# Reading an antibody's grip on a chagasin-domain protein, one substitution at a time

The surface this antibody covers is a mixed one: strands and the loops beside them, with small greasy side chains sitting among lysines and glutamates. It belongs to a proteinase inhibitor I42 chagasin domain-containing protein from an unclassified member of the Spirochaetota. Chagasin-family proteins are best known as inhibitors of cysteine proteases.

The binder is an antibody Fv, a heavy-chain and a light-chain variable domain. All structures here are modelled, and all verdicts on binding come from a computer's assessment of those models, not from the bench.

Target: MLFACAVKPAVTVTDVDNGTKVEIQSGEFLAVKLEAQLGTGYGWKVVSESEELVLKGEPEQVSKQGHKPGGPDIQTFKFKAVKKGETTLRLQYIEAWKKKSKPLKEYTITVIVK

Starting design: VH: EVQLVESGGGLIQPGGSLRLSCAASGFTYDGSIMSWVRQAPGKGLEWVSVITAKGKTYYADSVKGRFTISRDNSKNTLYLQMSSLRAEDTAVYYCARIESVSQIYWGQGTMVTVSS VL: DIQMTQSPFTLSASVGDRVTITCRASQSVYDVLNWYQQKPGKAPKLLIYAASRLASGVPSRFSGSESGTDFTLTISSLQPEDFATYYCQQHVSLPLTFGQGTKVEIK

Co-folded model of the target and the binder:
């Protein structure tokens, strides 16, 4: 009796984990959940490249519980660990429409795939 | 072998100040997330403050404006500067070092007693 | 603020018993939940991270599970060294919050 569901991540990291290390096994999923004000034209973008992690699917965007217009959203990025090794996962909070936009924030974690 | 050792606790009168230290040894990395967590006698754990790997600081509302977390990477030491101390600040203060989501190290704690 | 409500506050069990401790979050914390063990006079020790994953060196008799906002720590066969107080803790958002603790007494 299993519900039809997406693959559950083995580990989830959030805004408070910025700068931390994460260990996962090859074949497991890592979820990165970050707060954004998407109505402002700003959002998180993955800016790192990695052989160890593959971004899977479209990033999910969900309003926080009790959503109100202009309130925060949660952007979710799911990565599959596909190669053993250590990599740095970087995301930047940037304005998507400006050509020379400077990021307002960065998010960085070290991911160790075993 | 990794170790965290807190010091600087003691007996102080309300309104006083203390600085707690947490000396780290045996770690090969700098820039870990570090936190202070306190435990009043006979009570549960309460988060006090955190400093991120990038140096950003956050505080529990109960200590905001009175406590300052900082660190000196050259001495591998975390600090908690406490001021305007109150009786409700009486607790054992632990430092914690988050090496990864799965590896969290704790010191043995230092006792702070705020009493007339 | 996210409140973490543990139950029971105290339980007594015999060596070999199956022990279950629960923790309820006041709102979603995903799987961003830790379980700690604290023995008298000692600092806390991480047992479980990501709701269900064992920390290094933790015996396999410990397990964690989740259902929505309900989290469970299970000790499948209680040992004398498992006498301790257990805390859940969420780290999805600030302020970081702990449950009130569950004291396990071995009788």
């Amino acid at each position: 009796m299993l519900f039809a569901c997406a693959v559950k991540p083995a580990v989830t990291v959030t805004d408070v984990d910025n700068g931390t290390k994460v260990e996962i096994q090859s074949g497991e999923f890592l979820a990165v959940k970050l707060e954004a004000q998407l109505g402002t034209g700003y959002g998180w973008k993955v800016v790192s490249e990695s052989e160890e992690l593959v971004l899977k699917g479209e990033p999910e965007q969900v309003s926080k519980q009790g959503h109100k217009p202009g309130g925060p959203d949660i952007q979710t990025f799911k990565f599959k660990a596909v190669k053993k090794g250590e990599t740095t996962l970087r995301l930047q909070y940037i304005e998507a429409w400006k050509k020379k936009s400077k990021p307002l924030k960065e998010y960085t974690i070290t991911v160790i795939v075993k | 072998e990794v170790q965290l050792v807190e010091s600087g606790g003691g007996l102080i009168q309300p309104g006083g100040s203390l600085r707690l230290s947490c000396a780290a040894s045996g770690f090969t990395y700098d820039g870990s997330i570090m936190s202070w967590v306190r435990q009043a006698p006979g009570k549960g754990l309460e988060w006090v403050s955190v400093i991120t790997a990038k140096g950003k600081t956050y505080y529990a509302d109960s200590v905001k404006g009175r406590f300052t977390i900082s660190r000196d990477n050259s001495k591998n030491t975390l600090y908690l500067q406490m001021s305007s101390l109150r009786a409700e600040d009486t607790a054992v203060y632990y430092c914690a070092r988050i090496e990864s989501v799965s590896q969290i190290y704790w010191g043995q704690g230092t006792m702070v007693t705020v009493s007339s | 603020d996210i409140q973490m409500t543990q139950s029971p506050f105290t339980l007594s069990a015999s060596v070999g018993d199956r022990v279950t401790i629960t923790c309820r979050a006041s709102q979603s914390v995903y799987d961003v939940l830790n379980w700690y063990q604290q023995k008298p006079g000692k600092a806390p020790k991480l047992l479980i991270y990501a709701a269900s994953r064992l920390a290094s060196g933790v015996p396999s008799r410990f397990s964690g599970s989740e259902s929505g906002t309900d989290f469970t720590l299970t000790i499948s066969s209680l040992q004398p060294e498992d006498f301790a107080t257990y805390y859940c803790q969420q780290h999805v958002s600030l302020p970081l919050t702990f449950g009130q603790g569950t004291k396990v007494e071995i009788k």

Residues are numbered sequentially along each chain, not by an antibody scheme.

In the starting model, the heavy chain sits over the target's Asp17, Gly19 and Thr20 and runs its third loop along Lys21, Val22 and Glu23. The light chain covers Thr12, Val16 and Lys33, with salt bridges to Lys8 and Glu28. Each mutant below is compared with the working design, meaning the best one so far.

## The heavy-chain third loop and the light-chain first loop

Would a mutant with proline in place of heavy-chain Val101 be predicted to bind the target better or worse than the working design? Val101 sits in CDR-H3, where it shares a backbone-to-backbone hydrogen bond with the target's Lys21 and packs against Val22.

Prediction: worse than the working design, which stays as it was. The modelled pose changes, and Pro101 now lies against the target's Trp97. A likely reason is that proline has no backbone N–H, so it is poorly suited to replace a residue bonded through its backbone.

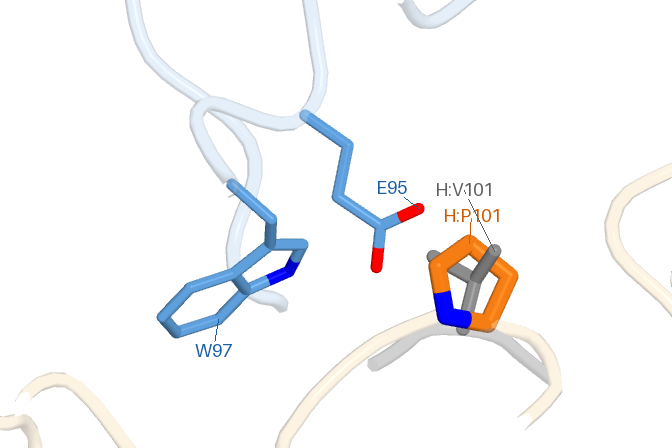
Proline in place of heavy-chain Val101, with the old side chain in gray, the new one in orange and the target's Glu95 and Trp97 in blue. In every panel, a dashed line is a polar contact in that particular model; the discussion ignores those that don't recur across predictions.

Is the mutant with isoleucine in place of light-chain Tyr30 and leucine in place of light-chain Asp31 a stronger predicted binder than the working design? Both residues are in CDR-L1. Tyr30 packs on the target's Lys33, and Asp31 hydrogen-bonds to Thr12.

Prediction: no, far weaker, and neither substitution is kept. The model finds no pose it can trust, so new contacts can't be read. Leucine's side chain cannot hydrogen-bond and isoleucine is not aromatic, so either loss may matter; the pair can't be separated.

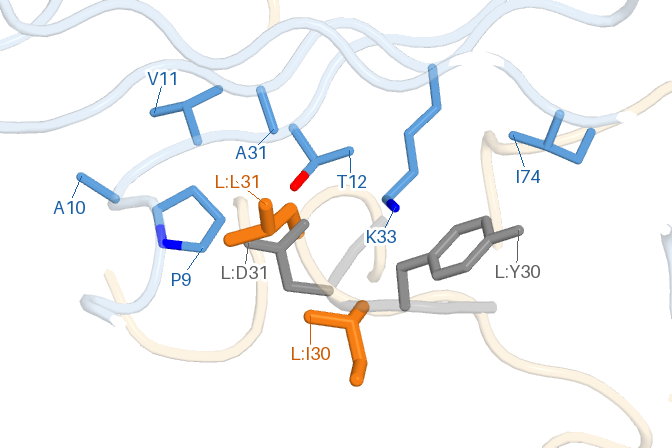
Isoleucine in place of light-chain Tyr30 and leucine in place of light-chain Asp31, near the target's Thr12 and Lys33.

With respect to the target, is the mutant with tyrosine in place of light-chain Val32 predicted to bind more tightly than the working design? Val32, also in CDR-L1, rests against Thr12.

Prediction: no; binding is far weaker, and Val32 stays. Again the model offers no reliable placement. Tyrosine is much larger than valine, so crowding beside Thr12 is a plausible inference.

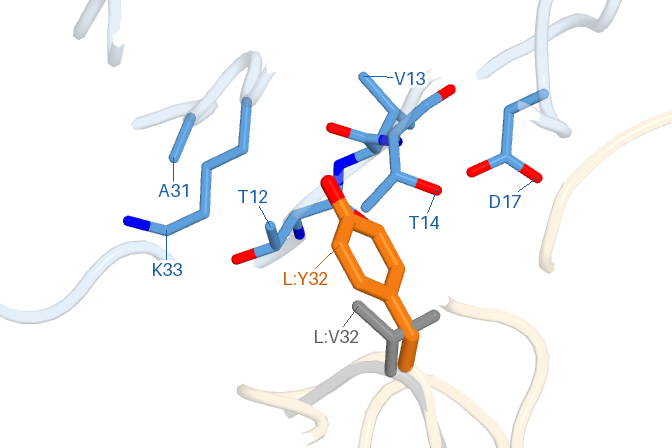
Tyrosine in place of light-chain Val32, near the target's Thr12, Val13 and Lys33.

## Heavy-chain positions away from the contact surface

A colleague asks me to check this one: is the mutant with phenylalanine in place of heavy-chain Tyr29 and valine in place of heavy-chain Ile104 a better predicted binder than the working design? Tyr29 is in CDR-H1 and Ile104 in CDR-H3, and neither has a steady contact with the target.

Prediction: no, it's a far poorer binder, so both original residues remain. The modelled complex is too uncertain to interpret. The contacts don't explain the result, and the two substitutions can't be told apart.

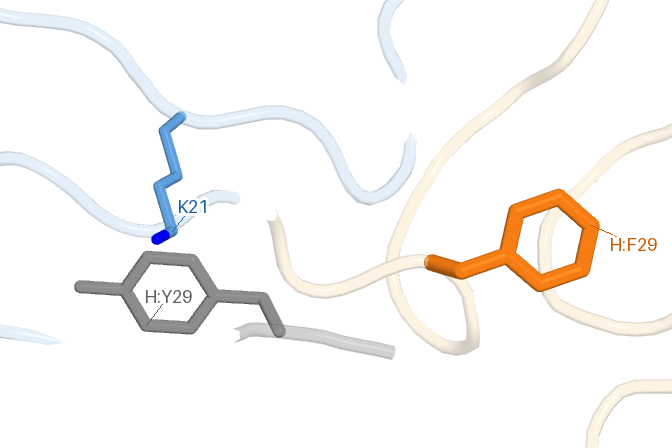
Phenylalanine in place of heavy-chain Tyr29, with the target's Lys21.

## The light-chain third loop

Would a mutant with phenylalanine in place of light-chain Val92 and valine in place of light-chain Leu94 be predicted to bind better or worse than the working design? Both are in CDR-L3. Val92 only grazes the target's Thr14, while Leu94 packs on Val16.

Prediction: better than the working design, and both substitutions are carried forward. Phe92 now packs on Thr14 and Lys33, while Val94 makes only slight contact with Val16. On the heavy chain, Ile33 reaches Val16, Lys54 hydrogen-bonds to Thr108 and Val101 packs on Val11. In exchange, Val101 loses its backbone bond to Lys21, and Ser100 and Ser102 lose theirs to Glu23. The larger aromatic ring at 92 probably helps by covering more surface, though the pair was only tested together.

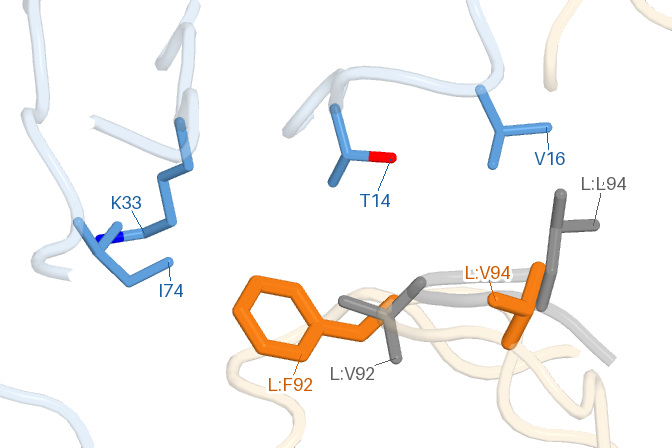
Phenylalanine in place of light-chain Val92 and valine in place of light-chain Leu94, near the target's Thr14, Val16, Lys33 and Ile74.

## The heavy-chain second and third loops

Is the mutant with glycine in place of heavy-chain Thr52 and threonine in place of heavy-chain Ser100 a stronger predicted binder than the working design? Thr52, in CDR-H2, packs on Val16; Ser100, in CDR-H3, packs on Lys21.

Prediction: no, roughly equivalent, so the working design is unchanged. Gly52 all but loses Val16, yet heavy-chain Tyr58 now packs there, and Thr100 keeps its place on Lys21. The new tyrosine contact may offset the lost threonine one.

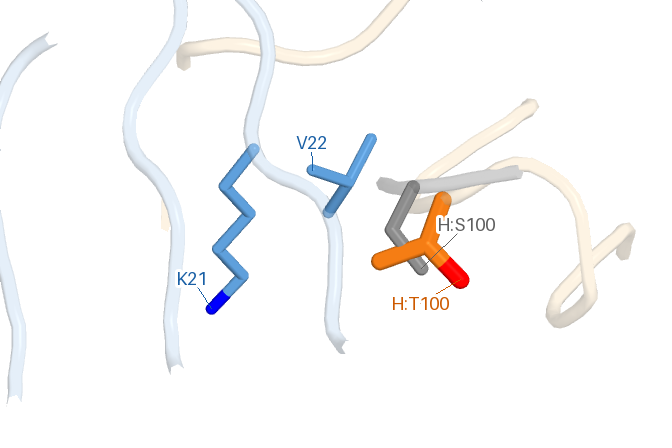
Threonine in place of heavy-chain Ser100, with the target's Lys21 and Val22.

With respect to the target, is the mutant with glutamine in place of heavy-chain Tyr58 predicted to bind more tightly than the working design? Tyr58 is in CDR-H2 and, in the working design, has no steady target contact.

Prediction: no; binding is far weaker, and Tyr58 stays. Gln58 has no steady contact either, so the listed contacts leave this large drop unexplained.

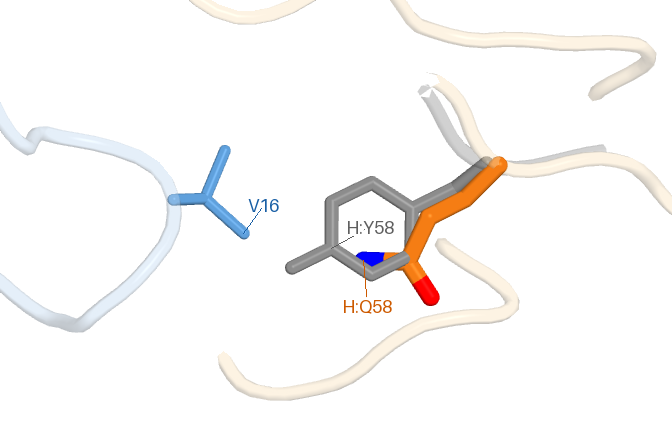
Glutamine in place of heavy-chain Tyr58, with the target's Val16.

Another one to check: is the mutant with glutamate in place of heavy-chain Val101 a better predicted binder than the working design? Val101 now packs on the target's Val11.

Prediction: no, it's a far poorer binder, and valine is retained. No dependable pose emerges. A charged side chain is a poor match for a greasy neighbor such as Val11, which is the likely reason.

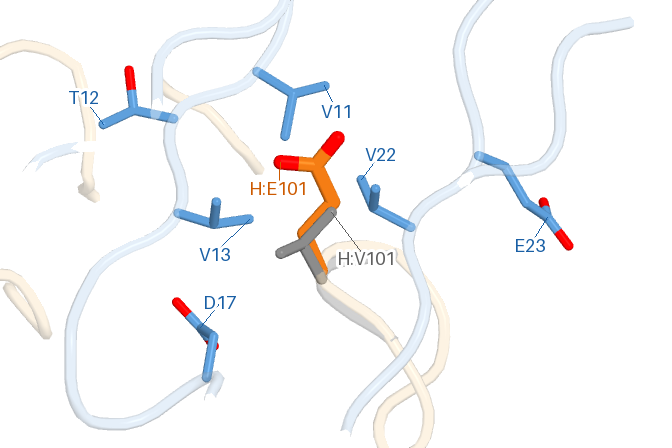
Glutamate in place of heavy-chain Val101, near the target's Val11, Val13 and Val22.

## The light-chain framework, first loop and second loop

Would a mutant with asparagine in place of light-chain Tyr49 be predicted to bind better or worse than the working design? Tyr49 is a framework residue with no steady target contact.

Prediction: worse than the working design, so Tyr49 remains. Asn49 doesn't touch the target steadily either, but heavy-chain Ser100 loses its packing on Lys21. The effect therefore looks indirect, perhaps because a large aromatic residue gives way to a small polar one.

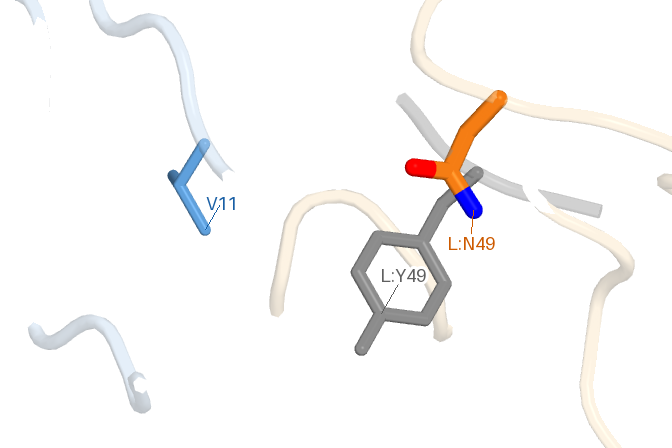
Asparagine in place of light-chain Tyr49, with the target's Val11.

Is the mutant with tryptophan in place of light-chain Tyr30 a stronger predicted binder than the working design? Tyr30 still packs on Lys33.

Prediction: no, weaker, and tyrosine is kept. Trp30 also packs on Lys33, but heavy-chain Val101 swaps its packing on Val11 for a backbone bond to Lys21. Tryptophan's extra bulk may be what disturbs the fit.

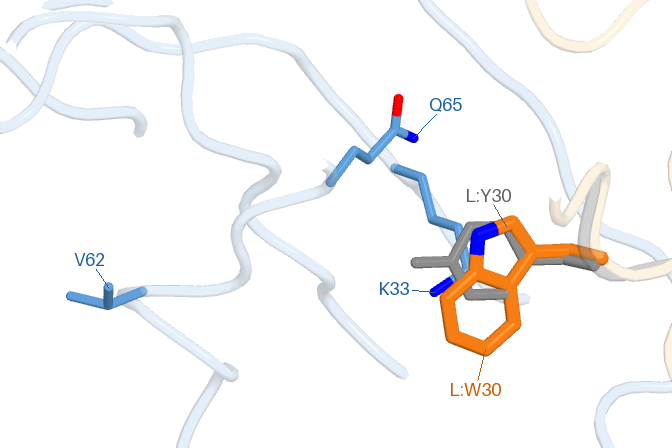
Tryptophan in place of light-chain Tyr30, near the target's Lys33, Val62 and Gln65.

With respect to the target, is the mutant with asparagine in place of light-chain Asp31 predicted to bind more tightly than the working design? Asp31 holds a hydrogen bond to Thr12.

Prediction: yes, tighter binding is expected, and Asn31 joins the working design. It keeps the bond to Thr12 and adds hydrogen bonds to the backbone of the target's Pro9 and Ala10. A neutral amide seems to suit this polar spot better than a negative charge.

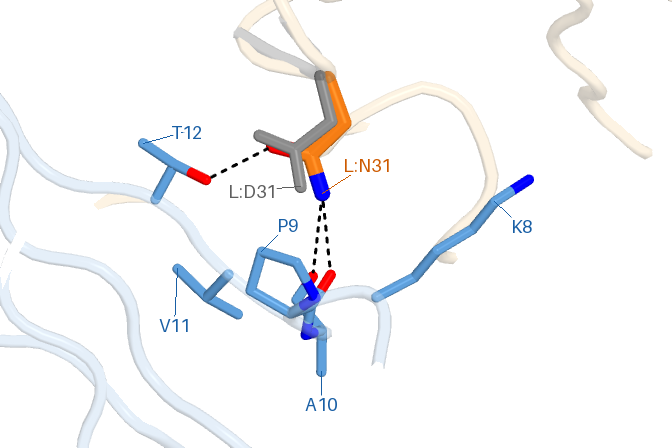
Asparagine in place of light-chain Asp31, near the target's Pro9, Ala10 and Thr12.

One more to verify: is the mutant with threonine in place of light-chain Arg53 a better predicted binder than the working design? Arg53, in CDR-L2, packs on Ala10 and forms a salt bridge with Glu28.

Prediction: no, it's a poorer binder, and arginine stays. Thr53 has no steady target contact, and Asn31 loses its bond to the backbone of Ala10. Threonine is short and uncharged, so it can't replace the salt bridge, which probably accounts for some of the loss.

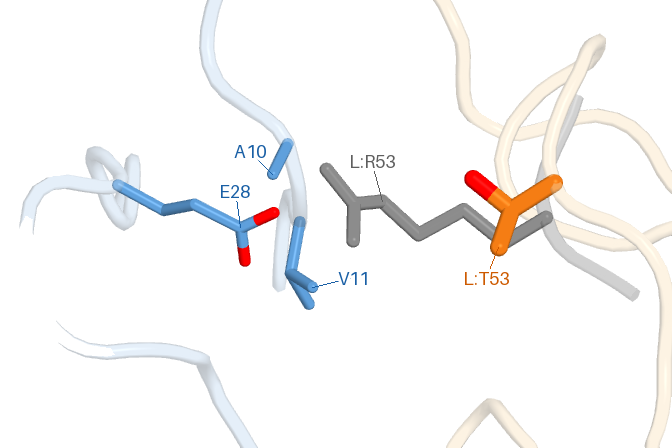
Threonine in place of light-chain Arg53, near the target's Ala10, Val11 and Glu28.

## Both first loops, and the heavy-chain third loop again

Would a mutant with asparagine in place of heavy-chain Gly31 and phenylalanine in place of light-chain Asn31 be predicted to bind better or worse than the working design? Gly31, in CDR-H1, brushes Gly19 and Thr20. Asn31 makes the bonds to Pro9, Ala10 and Thr12 described above.

Prediction: far worse than the working design, so neither substitution is adopted. The model can't place the complex with confidence. Phenylalanine's side chain can't make asparagine's hydrogen bonds, a probable part of the loss, but the heavy-chain change may contribute too.

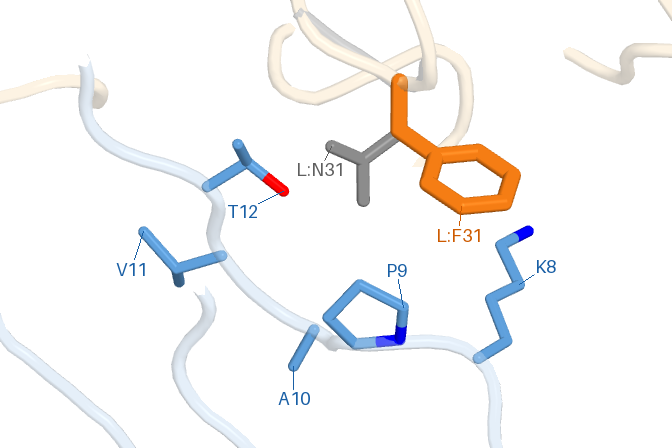
Phenylalanine in place of light-chain Asn31, near the target's Pro9, Ala10 and Thr12.

Is the mutant with proline in place of heavy-chain Val101 a stronger predicted binder than the working design? This substitution was tried on the starting design, but the surroundings have changed: Val101 now packs on Val11 and Val22 and has no backbone bond to Lys21.

Prediction: yes, stronger, and Pro101 is carried forward. It packs on the same two valines, and heavy-chain Gln103 gains a hydrogen bond to Lys21. With no backbone bond at 101 to give up, proline probably costs less here while staying nonpolar.

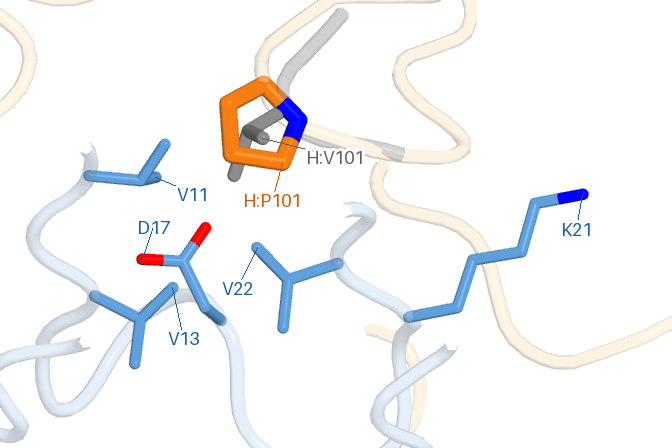
Proline in place of heavy-chain Val101, near the target's Val11, Lys21 and Val22.

With respect to the target, is the mutant with valine in place of both heavy-chain Ile33 and heavy-chain Glu99 predicted to bind more tightly than the working design? Ile33, in CDR-H1, packs on Val16, Asp17 and Thr20. Glu99, in CDR-H3, shares a backbone-to-backbone hydrogen bond with Lys21.

Prediction: no, binding is essentially unchanged, and the working design stands. Val33 keeps only Val16, Val99 keeps the backbone bond, and Gln103 trades Lys21 for Glu23. That bond doesn't use the side chain at 99, which may be why the swap is tolerated.

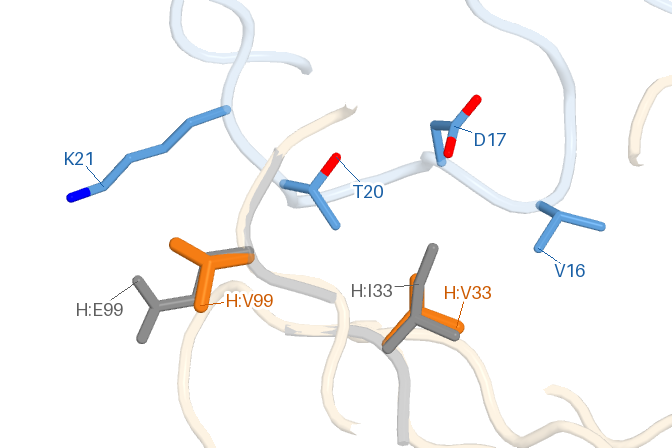
Valine in place of heavy-chain Ile33 and of heavy-chain Glu99, near the target's Val16, Asp17, Thr20 and Lys21.

Is the mutant with tyrosine in place of light-chain Arg53 and threonine in place of light-chain Phe92 the better predicted binder, set against the working design? Arg53 packs on Ala10 and pairs with Glu28; Phe92 packs on Thr14, Lys33 and Ile74.

Prediction: no, it's a far poorer binder, and both substitutions are dropped. No trustworthy pose results. Tyrosine lacks arginine's positive charge and threonine lacks phenylalanine's ring, so either change could be to blame.

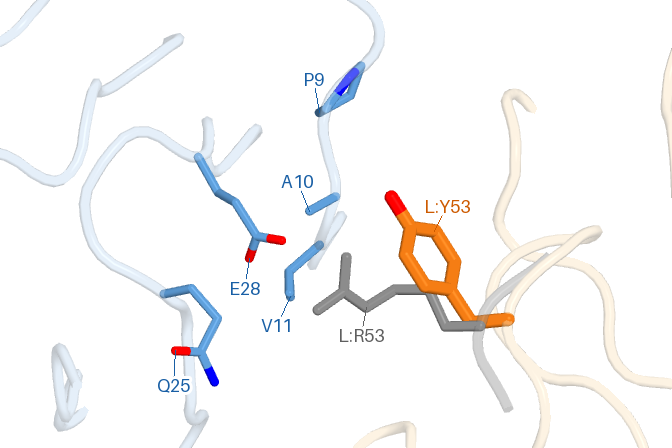
Tyrosine in place of light-chain Arg53, near the target's Ala10, Val11 and Glu28.

## The whole interface, and what this target wants

The best design overall is the one carrying heavy-chain Pro101 and light-chain Asn31, Phe92 and Val94. It is predicted to bind far better than the starting design, with a confidently modelled interface.

Final design: VH: EVQLVESGGGLIQPGGSLRLSCAASGFTYDGSIMSWVRQAPGKGLEWVSVITAKGKTYYADSVKGRFTISRDNSKNTLYLQMSSLRAEDTAVYYCARIESPSQIYWGQGTMVTVSS VL: DIQMTQSPFTLSASVGDRVTITCRASQSVYNVLNWYQQKPGKAPKLLIYAASRLASGVPSRFSGSESGTDFTLTISSLQPEDFATYYCQQHFSVPLTFGQGTKVEIK

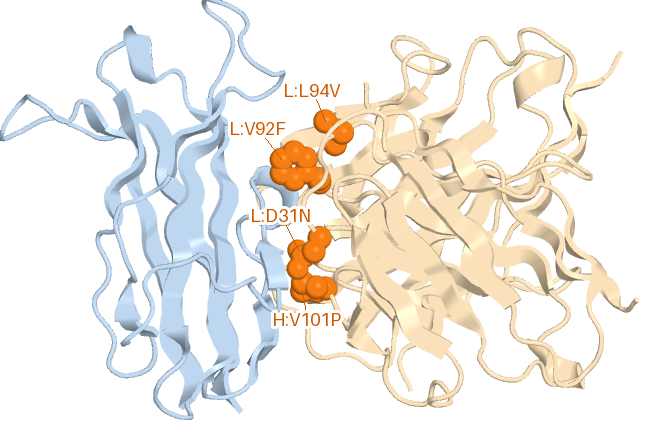
The whole final complex, with the target in pale blue, the binder in pale orange and the side chains that differ from the start as orange spheres.

The predictions favor a light chain that matches each patch of the target closely. Position 31 wants a small polar side chain, with asparagine ahead of aspartate, to bond with Thr12 and the backbone at Pro9. Position 30 favors tyrosine over tryptophan against Lys33, and position 32 favors compact valine over tyrosine beside Thr12. Position 53 wants arginine's length and positive charge for Glu28. An aromatic ring at 92 looks useful over Thr14, Lys33 and Ile74, though it was never tested alone.

On the heavy chain, position 101 wants a nonpolar residue against Val11 and Val22, and glutamate is best avoided. Proline seems to fit there only once the loop no longer relies on a backbone bond at that position, so the same substitution can deserve a second try after its surroundings change. Position 33 appears to accept isoleucine or valine against Val16, and position 99 appears to serve mainly through its backbone, though those two were changed together.

Finally, a residue without target contacts isn't necessarily free to change. The predictions favor leaving heavy-chain Tyr58 and light-chain Tyr49 alone, and caution is wise at heavy-chain Tyr29 and Ile104, which were only changed together.